The starting design was an antibody Fv that sat across a short helix of the UPF0438 protein YifE from Gallaecimonas, its loops reaching to either side. All structures and changes in binding described here were computed, not measured.

Target: MNSFMSGKKFFDDLNYPRGFQRSGDFTITEANVLTDKGMGMHLLASGQREPMTSDEQRFVSVCRGEVPASSVEEKVWMKYLNRITQRRHIYTICDAPARNGTPDFDTSDSSDE

Starting design: VH: QVQLQESGPGLVKPSETLSLTCTVSGFSVSDGYWHWVRQAPGKGLEWLGVILDEENTYYNTPFTSRLTISVDTSKNQFSLKLSSVTAADTAVYYCARETESGIDHWGQGTLVTVSS VL: EIVLTQSPDFQSVTPKEKVTITCRASQSVDDELHWYQQKPDQSPKLLIKHADELHSGIPSRFSGSGSGTDFTLTINSLEAEDAATYYCQQAYGDQFTFGQGTKLEIK

In silico complex, binder last:
């Protein structure tokens, strides 16, 4: 069985509207793990999916705080959770007008990204 | 700045193990993911694998039985071992660093020749 | 294995001309297609990441486009220093592969 596969790609349009790869937060390798396996990891972490492999069982134990992160999936998921918490915290401290912000940091997506 | 330097024997006998080390300067080897790429003389680039940390490595599938990539944080180095070499393993070997900016730092490469 | 096929293998070009190099993947790699430049006796150098994102410090005459299986590297006004071999590289999943390379020479 392929651990963490769900048949769906994982996106977080709220925190990463241009995807993980273009965010500057993740390497190519990390962004691939999140995109390909993040839906399975999300469902396992939330309890919506039962772990069926030893890798998945260990992942759930990491999400519960029972053992430290070791695998790529465990480390990348913990990094993702840490980053979305830091993004919320930064927006709150700096004033949250990123939604109100002018499109100048939107950066002419048609020309650069 | 970040510098990567490959080192190791330039000549290896067939059936033996090719062993290379990449020495990292300017950043910790714990900060980034570390690739090996090779290029046979006159040929294209071939990806060998990447080490993320002491516990996590991806290998190019044809090499999984012969290739080991490891990291030594105390020496700020990562290494490649390729067992059972043949003349087909003659190549320039590059180490490279992956960050959020891509695979944008490369060593100068070292030629390894497999010959009796 | 995802195979990348570049076209052409070799091109002799005149300075100031527009040059187009293509890369075709055997299956979709979404936008995880990257371009490298390698000059003789030098290490590869990252040019374009994620199909169309110019890497820091790379001249704006370089651009990339495409998604899925068909990708293009464009040099809009070739300079003599652009004589090199160009490689596309897919980074989809945990297996990376390179195209066979396209060598550009100056006429």
């Amino acid at each position: 069985m392929n651990s963490f596969m769900s048949g769906k790609k994982f996106f977080d349009d709220l925190n990463y509207p241009r995807g993980f790869q273009r965010s500057g937060d993740f390497t190519i390798t990390e962004a691939n793990v999140l995109t390909d396996k993040g839906m399975g990891m999300h469902l396992l972490a939330s309890g919506q999916r039962e772990p069926m492999t030893s890798d998945e069982q260990r992942f759930v134990s990491v999400c519960r705080g029972e053992v430290p992160a070791s695998s790529v999936e465990e480390k990348v998921w913990m990094k993702y959770l840490n980053r979305i918490t830091q993004r919320r915290h930064i927006y709150t401290i700096c004033d949250a007008p990123a939604r109100n912000g002018t499109p100048d940091f939107d950066t002419s997506d048609s020309s650069d990204e | 700045q970040v510098q990567l330097q490959e080192s190791g024997p330039g000549l290896v006998k067939p059936s033996e193990t090719l062993s290379l080390t990449c020495t990292v300067s300017g950043f910790s080897v714990s900060d980034g993911y570390w690739h090996w790429v090779r290029q046979a003389p006159g040929k294209g680039l071939e990806w060998l694998g990447v080490i993320l940390d002491e516990e996590n490595t991806y290998y190019n599938t044809p090499f999984t039985s012969r290739l080991t990539i490891s990291v030594d944080t105390s020496k700020n180095q990562f290494s490649l071992k390729l067992s059972s070499v043949t003349a087909a393993d003659t190549a320039v070997y590059y180490c490279a660093r992956e960050t959020e900016s891509g695979i944008d730092h490369w060593g100068q490469g070292t030629l390894v020749t497999v010959s009796s | 294995e995802i195979v990348l096929t570049q076209s052409p293998d070799f091109q002799s070009v005149t300075p100031k001309e527009k040059v187009t190099i293509t890369c075709r993947a055997s299956q979709s790699v979404d936008d995880e297609l990257h371009w490298y430049q390698q000059k003789p006796d030098q290490s590869p150098k990252l040019l374009i990441k994620h199909a169309d994102e110019l890497h820091s410090g790379i001249p704006s005459r370089f651009s990339g486009s495409g998604s899925g299986t068909d990708f293009t590297l464009t040099i809009n006004s070739l300079e003599a220093e652009d004589a090199a071999t160009y490689y596309c590289q897919q980074a989809y999943g945990d297996q990376f592969t390179f195209g066979q390379g396209t060598k550009l020479e100056i006429k």

Numbering is sequential along each chain. H: and L: mark the binder's heavy and light chains, and target residues have no prefix.

At the center, H:E98 and H:Y33 held the beginning of the helix, T27 to E30. On one flank, H:N56 lay against S70 to V72, while H:D53 and H:E55 paired with K75. On the other, acidic light-chain residues met K9, Q21 and R22. Each round mutated the best design so far, called the parent.

## Round 1

The binder bearing H:N56->V and H:E100->T was predicted to stick far worse than the parent. Valine could not replace the asparagine's hydrogen bonds to the backbone of S70 and V72, and threonine could not keep the glutamate's salt bridge to K79. No reliable pose emerged, and either loss may have been responsible.

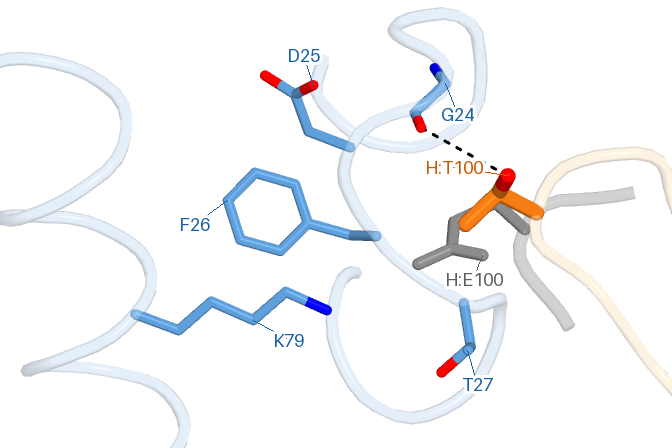
H:E100->T near target D25, F26 and K79, with the old side chain gray, the new one orange and target residues blue. Here and below, any dashes link polar atoms that lie close in one sampled model; the text follows the consensus of the predictions, so the two can differ.

## Round 2

H:Y58->F, H:E98->F and L:D52->E produced far looser predicted binding than the parent's. H:Y58 had rested on T29, and L:D52 had paired with R22. The least conservative mutation was at H:E98, which had hydrogen-bonded to T27, T29 and the backbone of I28 and T29. Phenylalanine cannot make those bonds, so it was the likeliest cause, though the variant's placement was uncertain.

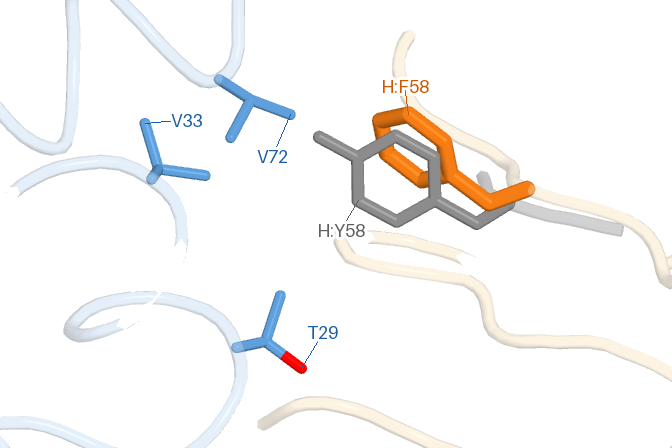
H:Y58->F, overlaid on the parent's pose, near target T29, V33 and V72.

## Round 3

The mutations were H:G32->D, L:E32->D and L:F96->L, and the modelled hold became far looser, with no settled pose. H:G32 had made no steady contact, L:E32 had hydrogen-bonded to Q21, and L:F96 had grazed I28, T29 and N32. Shorter light-chain side chains may have fallen out of reach, or losing glycine may have strained the heavy-chain loop.

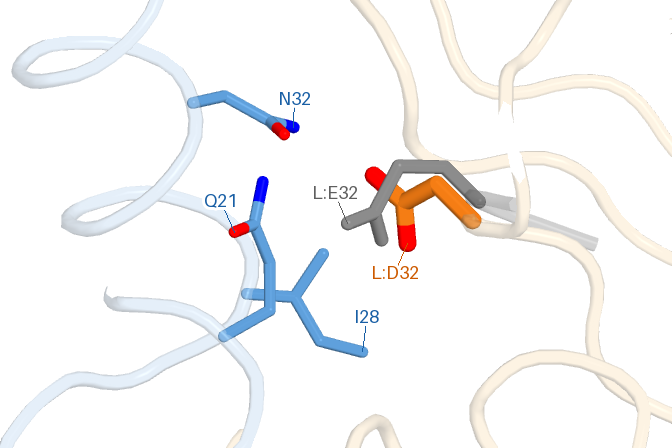
L:E32->D, overlaid on the parent's pose, near target Q21, I28 and N32.

## Round 4

Between the parent and the variant with H:E100->K, L:D30->L and L:Y92->S, the better predicted binder was the variant. H:K100 still lay against G24 to F26 and escaped the glutamate's repulsion from E30, but it lost the K79 salt bridge and placed positive charge near K79 and R83.

Both light-chain mutations gave up bonds to K9: the leucine settled against F11, and the serine brushed N32 and D36. Nearby, L:F96 closed onto I28 and the L:G93 backbone gained a hydrogen bond to D36, while L:A91 lost one to N32. A better-seated light chain may have outweighed the lost charge pairs, but no single mutation could be credited. All three were carried forward.

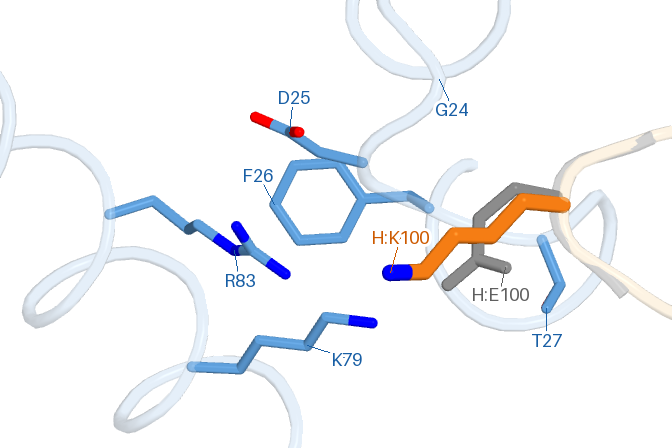
H:E100->K near target G24, D25, F26, K79 and R83.

## Round 5

With H:E98->I, H:I103->T and L:D31->Y, the binder was expected to stick far worse than the parent and could not be placed reliably. H:I103 had only skimmed I28, whereas H:E98 had bonded to T27 through T29 and L:D31 had formed a salt bridge with R22. Removing the carboxylates probably mattered most.

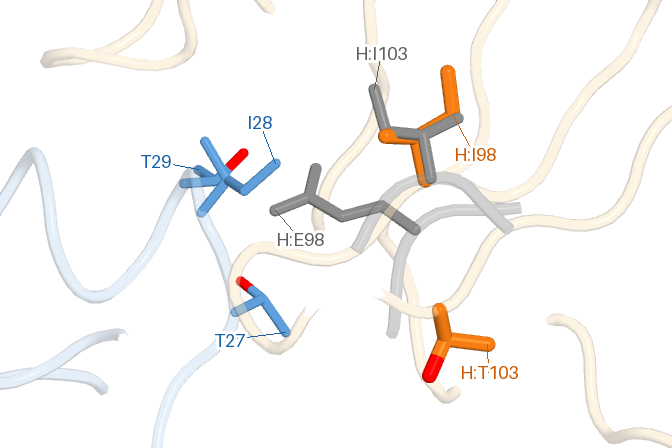
H:E98->I and H:I103->T, overlaid on the parent's pose, near target T27 to T29.

## Round 6

H:Y33->M, L:H50->Y and L:E53->Q gave far looser computed binding than the parent's, and no dependable pose. Methionine lacked the hydroxyl through which H:Y33 had bonded to E30. Tyrosine may also have been too large where L:H50 had fitted against Q21 and R22. L:E53 had only lightly touched R22.

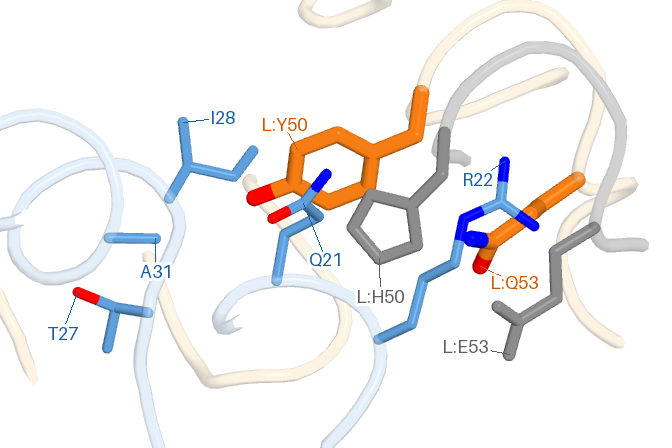
L:H50->Y and L:E53->Q near target Q21 and R22.

## Round 7

The sole mutation was L:F96->Y, and the predicted hold was far looser. The phenylalanine had rested against I28, and adding one hydroxyl left the complex without a clear pose. This suggested a snug, nonpolar site with little room or no bonding partner for the extra group.

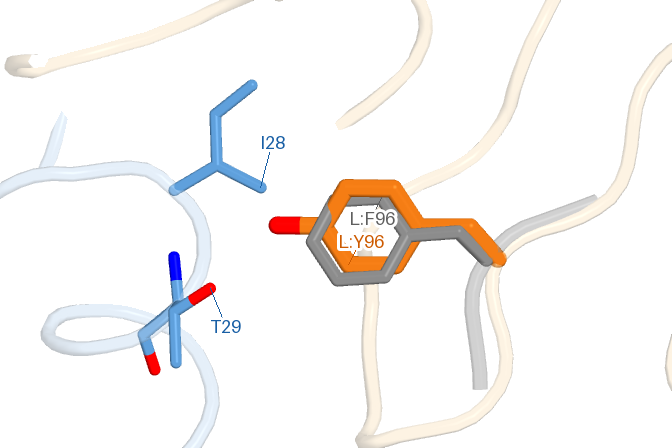
L:F96->Y, overlaid on the parent's pose, near target I28 and T29.

## Round 8

Of the parent and the L:E32->F variant, the variant was predicted to bind better. In the parent, the glutamate had scarcely reached Q21 and N32. The phenylalanine packed against both and against A31, although H:L52 lost its packing with T29 and L:H50 with R22. A ring covering the helix surface probably served better than a charge that was costly to desolvate and poorly paired. The variant became the parent.

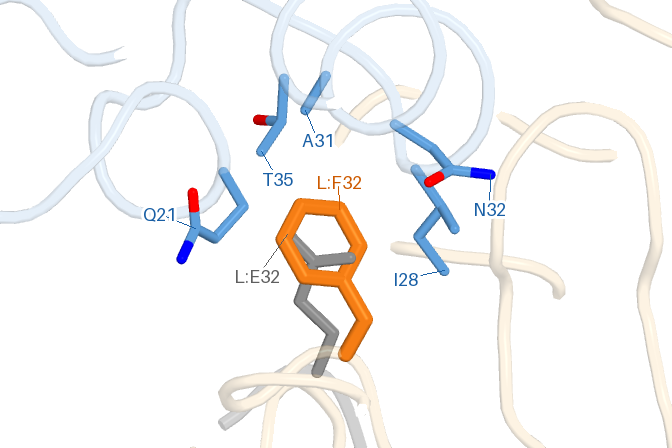
L:E32->F near target Q21, A31 and N32.

## Round 9

The binder carrying H:D53->F, L:F32->M and L:F96->R was modelled as sticking far worse than the parent, with its position unresolved. The mutations removed a salt bridge to K75, took away the new ring over A31, and put a charge where L:F96 had met I28 and T29. Any of these could have been costly.

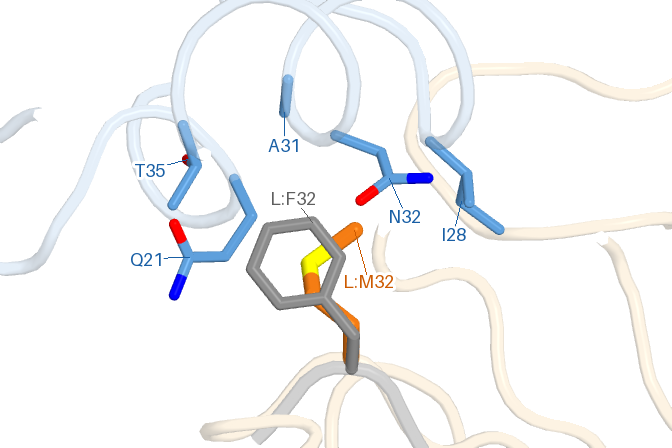
L:F32->M, overlaid on the parent's pose, near target Q21, A31 and N32.

## Round 10

Compared with the parent, H:N56->R and H:E98->Q produced far looser predicted binding and no trustworthy pose. Both original residues had bonded to target backbone, H:N56 at S70 and V72, and H:E98 at I28 and T29. Such bonds demand close geometric matching, which a long arginine or a neutral amide may have disrupted.

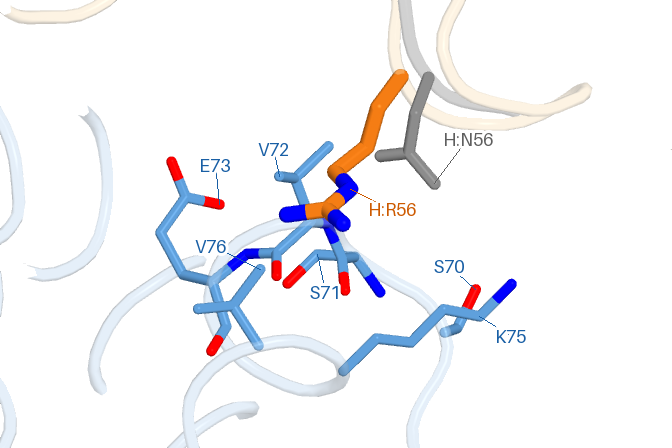
H:N56->R, overlaid on the parent's pose, near target S70 to V72 and K75.

## Round 11

The mutation was H:Y33->Q, and the computed hold loosened greatly, leaving the pose uncertain. The tyrosine had covered T27, T29 and E30 while hydrogen-bonding to E30. Glutamine can also donate a hydrogen bond, so the ring's reach, rigidity and broad face appeared to matter.

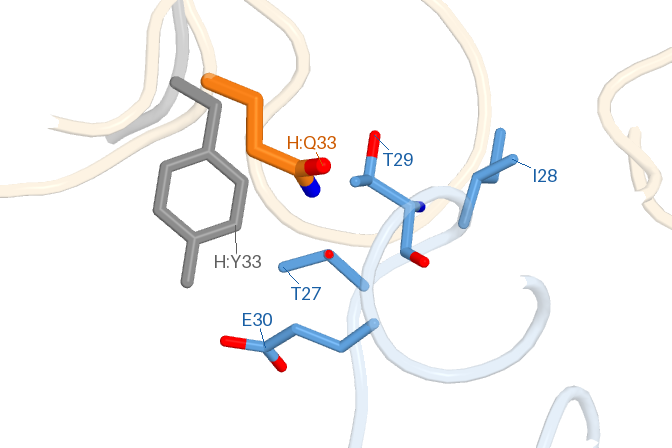
H:Y33->Q, overlaid on the parent's pose, near target T27, T29 and E30.

## Round 12

Between the parent and the H:E98->Q variant, the better predicted binder was the parent, by far. Glutamine nearly matches glutamate in shape, yet no convincing pose remained. The first turn of a helix exposes backbone NH groups and carries partial positive charge, which suits a carboxylate. H:E98 probably capped the helix at I28 and T29, a role that a neutral amide fills less well.

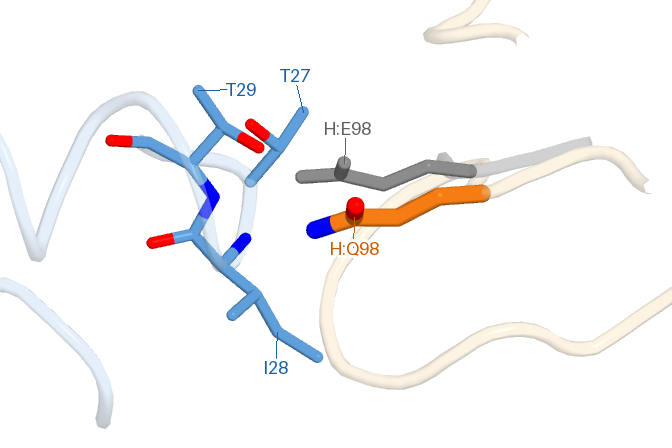
H:E98->Q, overlaid on the parent's pose, near target T27 to T29.

## Round 13

The binder bearing H:E55->K and L:S92->T was predicted to stick worse than the parent. The lysine lost the glutamate's hydrogen bond to S70 and only grazed the target's D55, while the threonine remained marginal at N32. H:N56 let go of S70 and S71, and H:D53 traded its K75 salt bridge for a bond to the V72 backbone, close to the like-charged E73. Although H:L52 regained T29, the charge reversal seemed to have unsettled this loop.

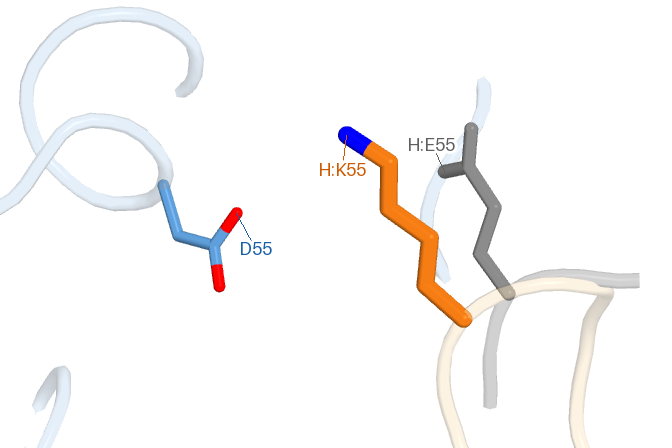
H:E55->K near target D55, with the parent laid onto the variant's pose.

## Round 14

H:E98->Q, L:E53->P and L:F96->M gave far looser modelled binding than the parent's, without a reliable pose. The glutamine had already caused a large predicted loss alone. It therefore obscured any cost of removing the salt bridge that L:E53 now made to R22, or the ring against I28 and T29.

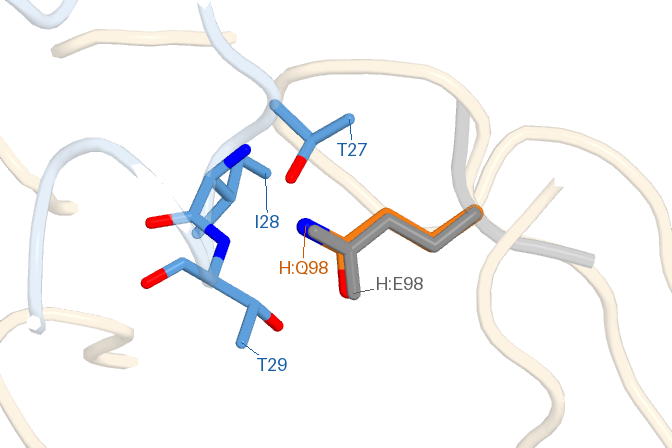
H:E98->Q, overlaid on the parent's pose, beside target T27, I28 and T29.

## Round 15

The mutations were L:F32->E and L:S92->Y, and the expected hold was far looser. The first removed the ring from Q21, A31 and N32, and the second added bulk where serine had brushed N32 and D36. Both residues had been accommodated in the starting design, so the contacts did not fully explain why no clear pose survived.

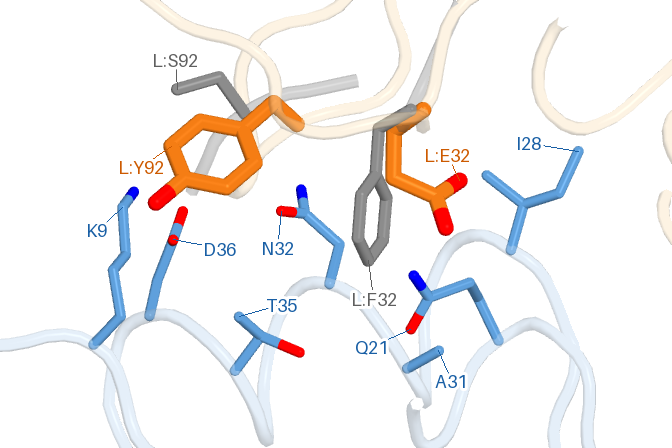
L:F32->E and L:S92->Y, overlaid on the parent's pose, near target K9, Q21, N32 and D36.

## Round 16

Of the parent and the H:E98->R variant, the parent was computed to bind far better. The variant had no dependable placement. Arginine brought bulk, positive charge and hydrogen-bond donors to a site, T27 to T29, that apparently called for an anionic acceptor.

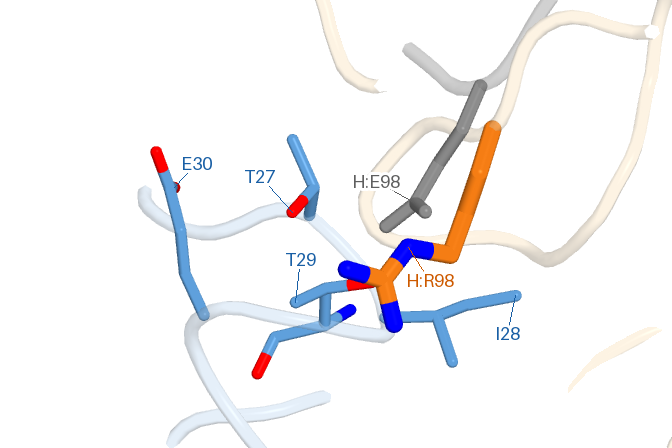
H:E98->R, overlaid on the parent's pose, near target T27 to E30.

## Round 17

With L:F32->Q, L:S92->Y and L:F96->L, the binder was predicted to stick far worse than the parent, and its pose was unresolved. The rings covering Q21, I28, T29, A31 and N32 were both replaced, and tyrosine returned in place of the lightly engaged serine. Lost packing was a plausible cause, though crowding by the tyrosine could not be excluded.

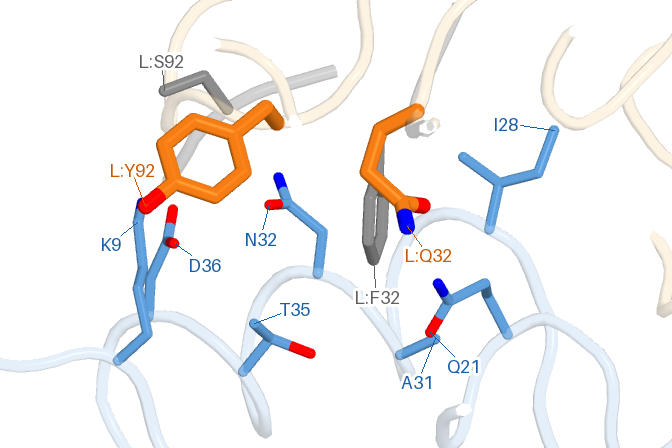
L:F32->Q and L:S92->Y, overlaid on the parent's pose, near target Q21, A31, N32 and D36.

## Round 18

Compared with the parent, H:Y58->L and H:T99->S produced tighter predicted binding. The tyrosine had lain against T29, V33 and V72, whereas leucine only grazed T29. The serine, like the threonine before it, hardly touched T27. The gains appeared elsewhere: H:L52 packed against T29, H:E55 paired with K75, and L:H50 bonded to the Q21 backbone. Smaller side chains may have let the binder settle more closely, although their separate effects were unknown. Both were kept.

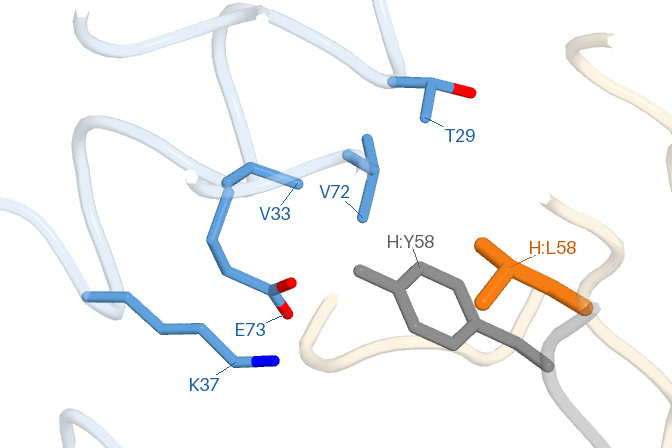
H:Y58->L near target T29, V33 and V72.

## The resulting design

The best design came from round 18 and was predicted to bind far better than the start. It carried H:Y58->L, H:T99->S, H:E100->K, L:D30->L, L:E32->F and L:Y92->S.

Final design: VH: QVQLQESGPGLVKPSETLSLTCTVSGFSVSDGYWHWVRQAPGKGLEWLGVILDEENTLYNTPFTSRLTISVDTSKNQFSLKLSSVTAADTAVYYCARESKSGIDHWGQGTLVTVSS VL: EIVLTQSPDFQSVTPKEKVTITCRASQSVLDFLHWYQQKPDQSPKLLIKHADELHSGIPSRFSGSGSGTDFTLTINSLEAEDAATYYCQQASGDQFTFGQGTKLEIK

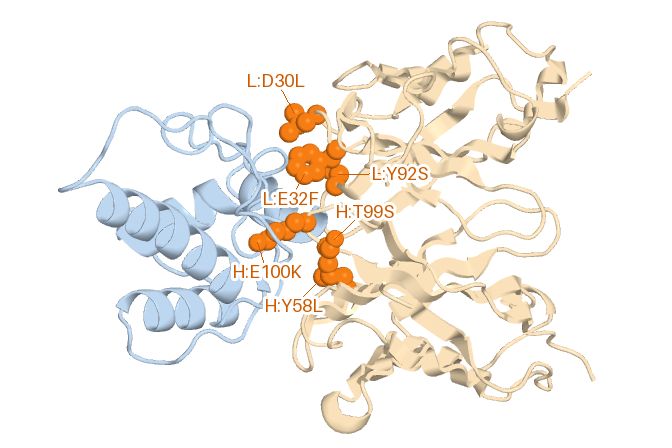
The final complex, with the target pale blue, the binder pale orange and side chains that differ from the start as orange spheres.

The predictions favored a binder built around the target's T27 to N32 stretch, with glutamate at H:98 capping the helix, tyrosine at H:33 reaching E30, and phenylalanines at L:96 and L:32 covering I28 and A31. Single mutations supported each of these choices. On the flanks, the best design kept H:N56 against the S70 to V72 backbone and acidic residues facing K75 and R22. Evidence for these, as for the smaller side chains at H:58, H:99 and L:92, came only from combined mutations.

The changes to avoid, by the same predictions, were neutralizing or reversing the charge at H:98, replacing the H:33 ring with a flexible chain, and adding even a hydroxyl to the ring at L:96.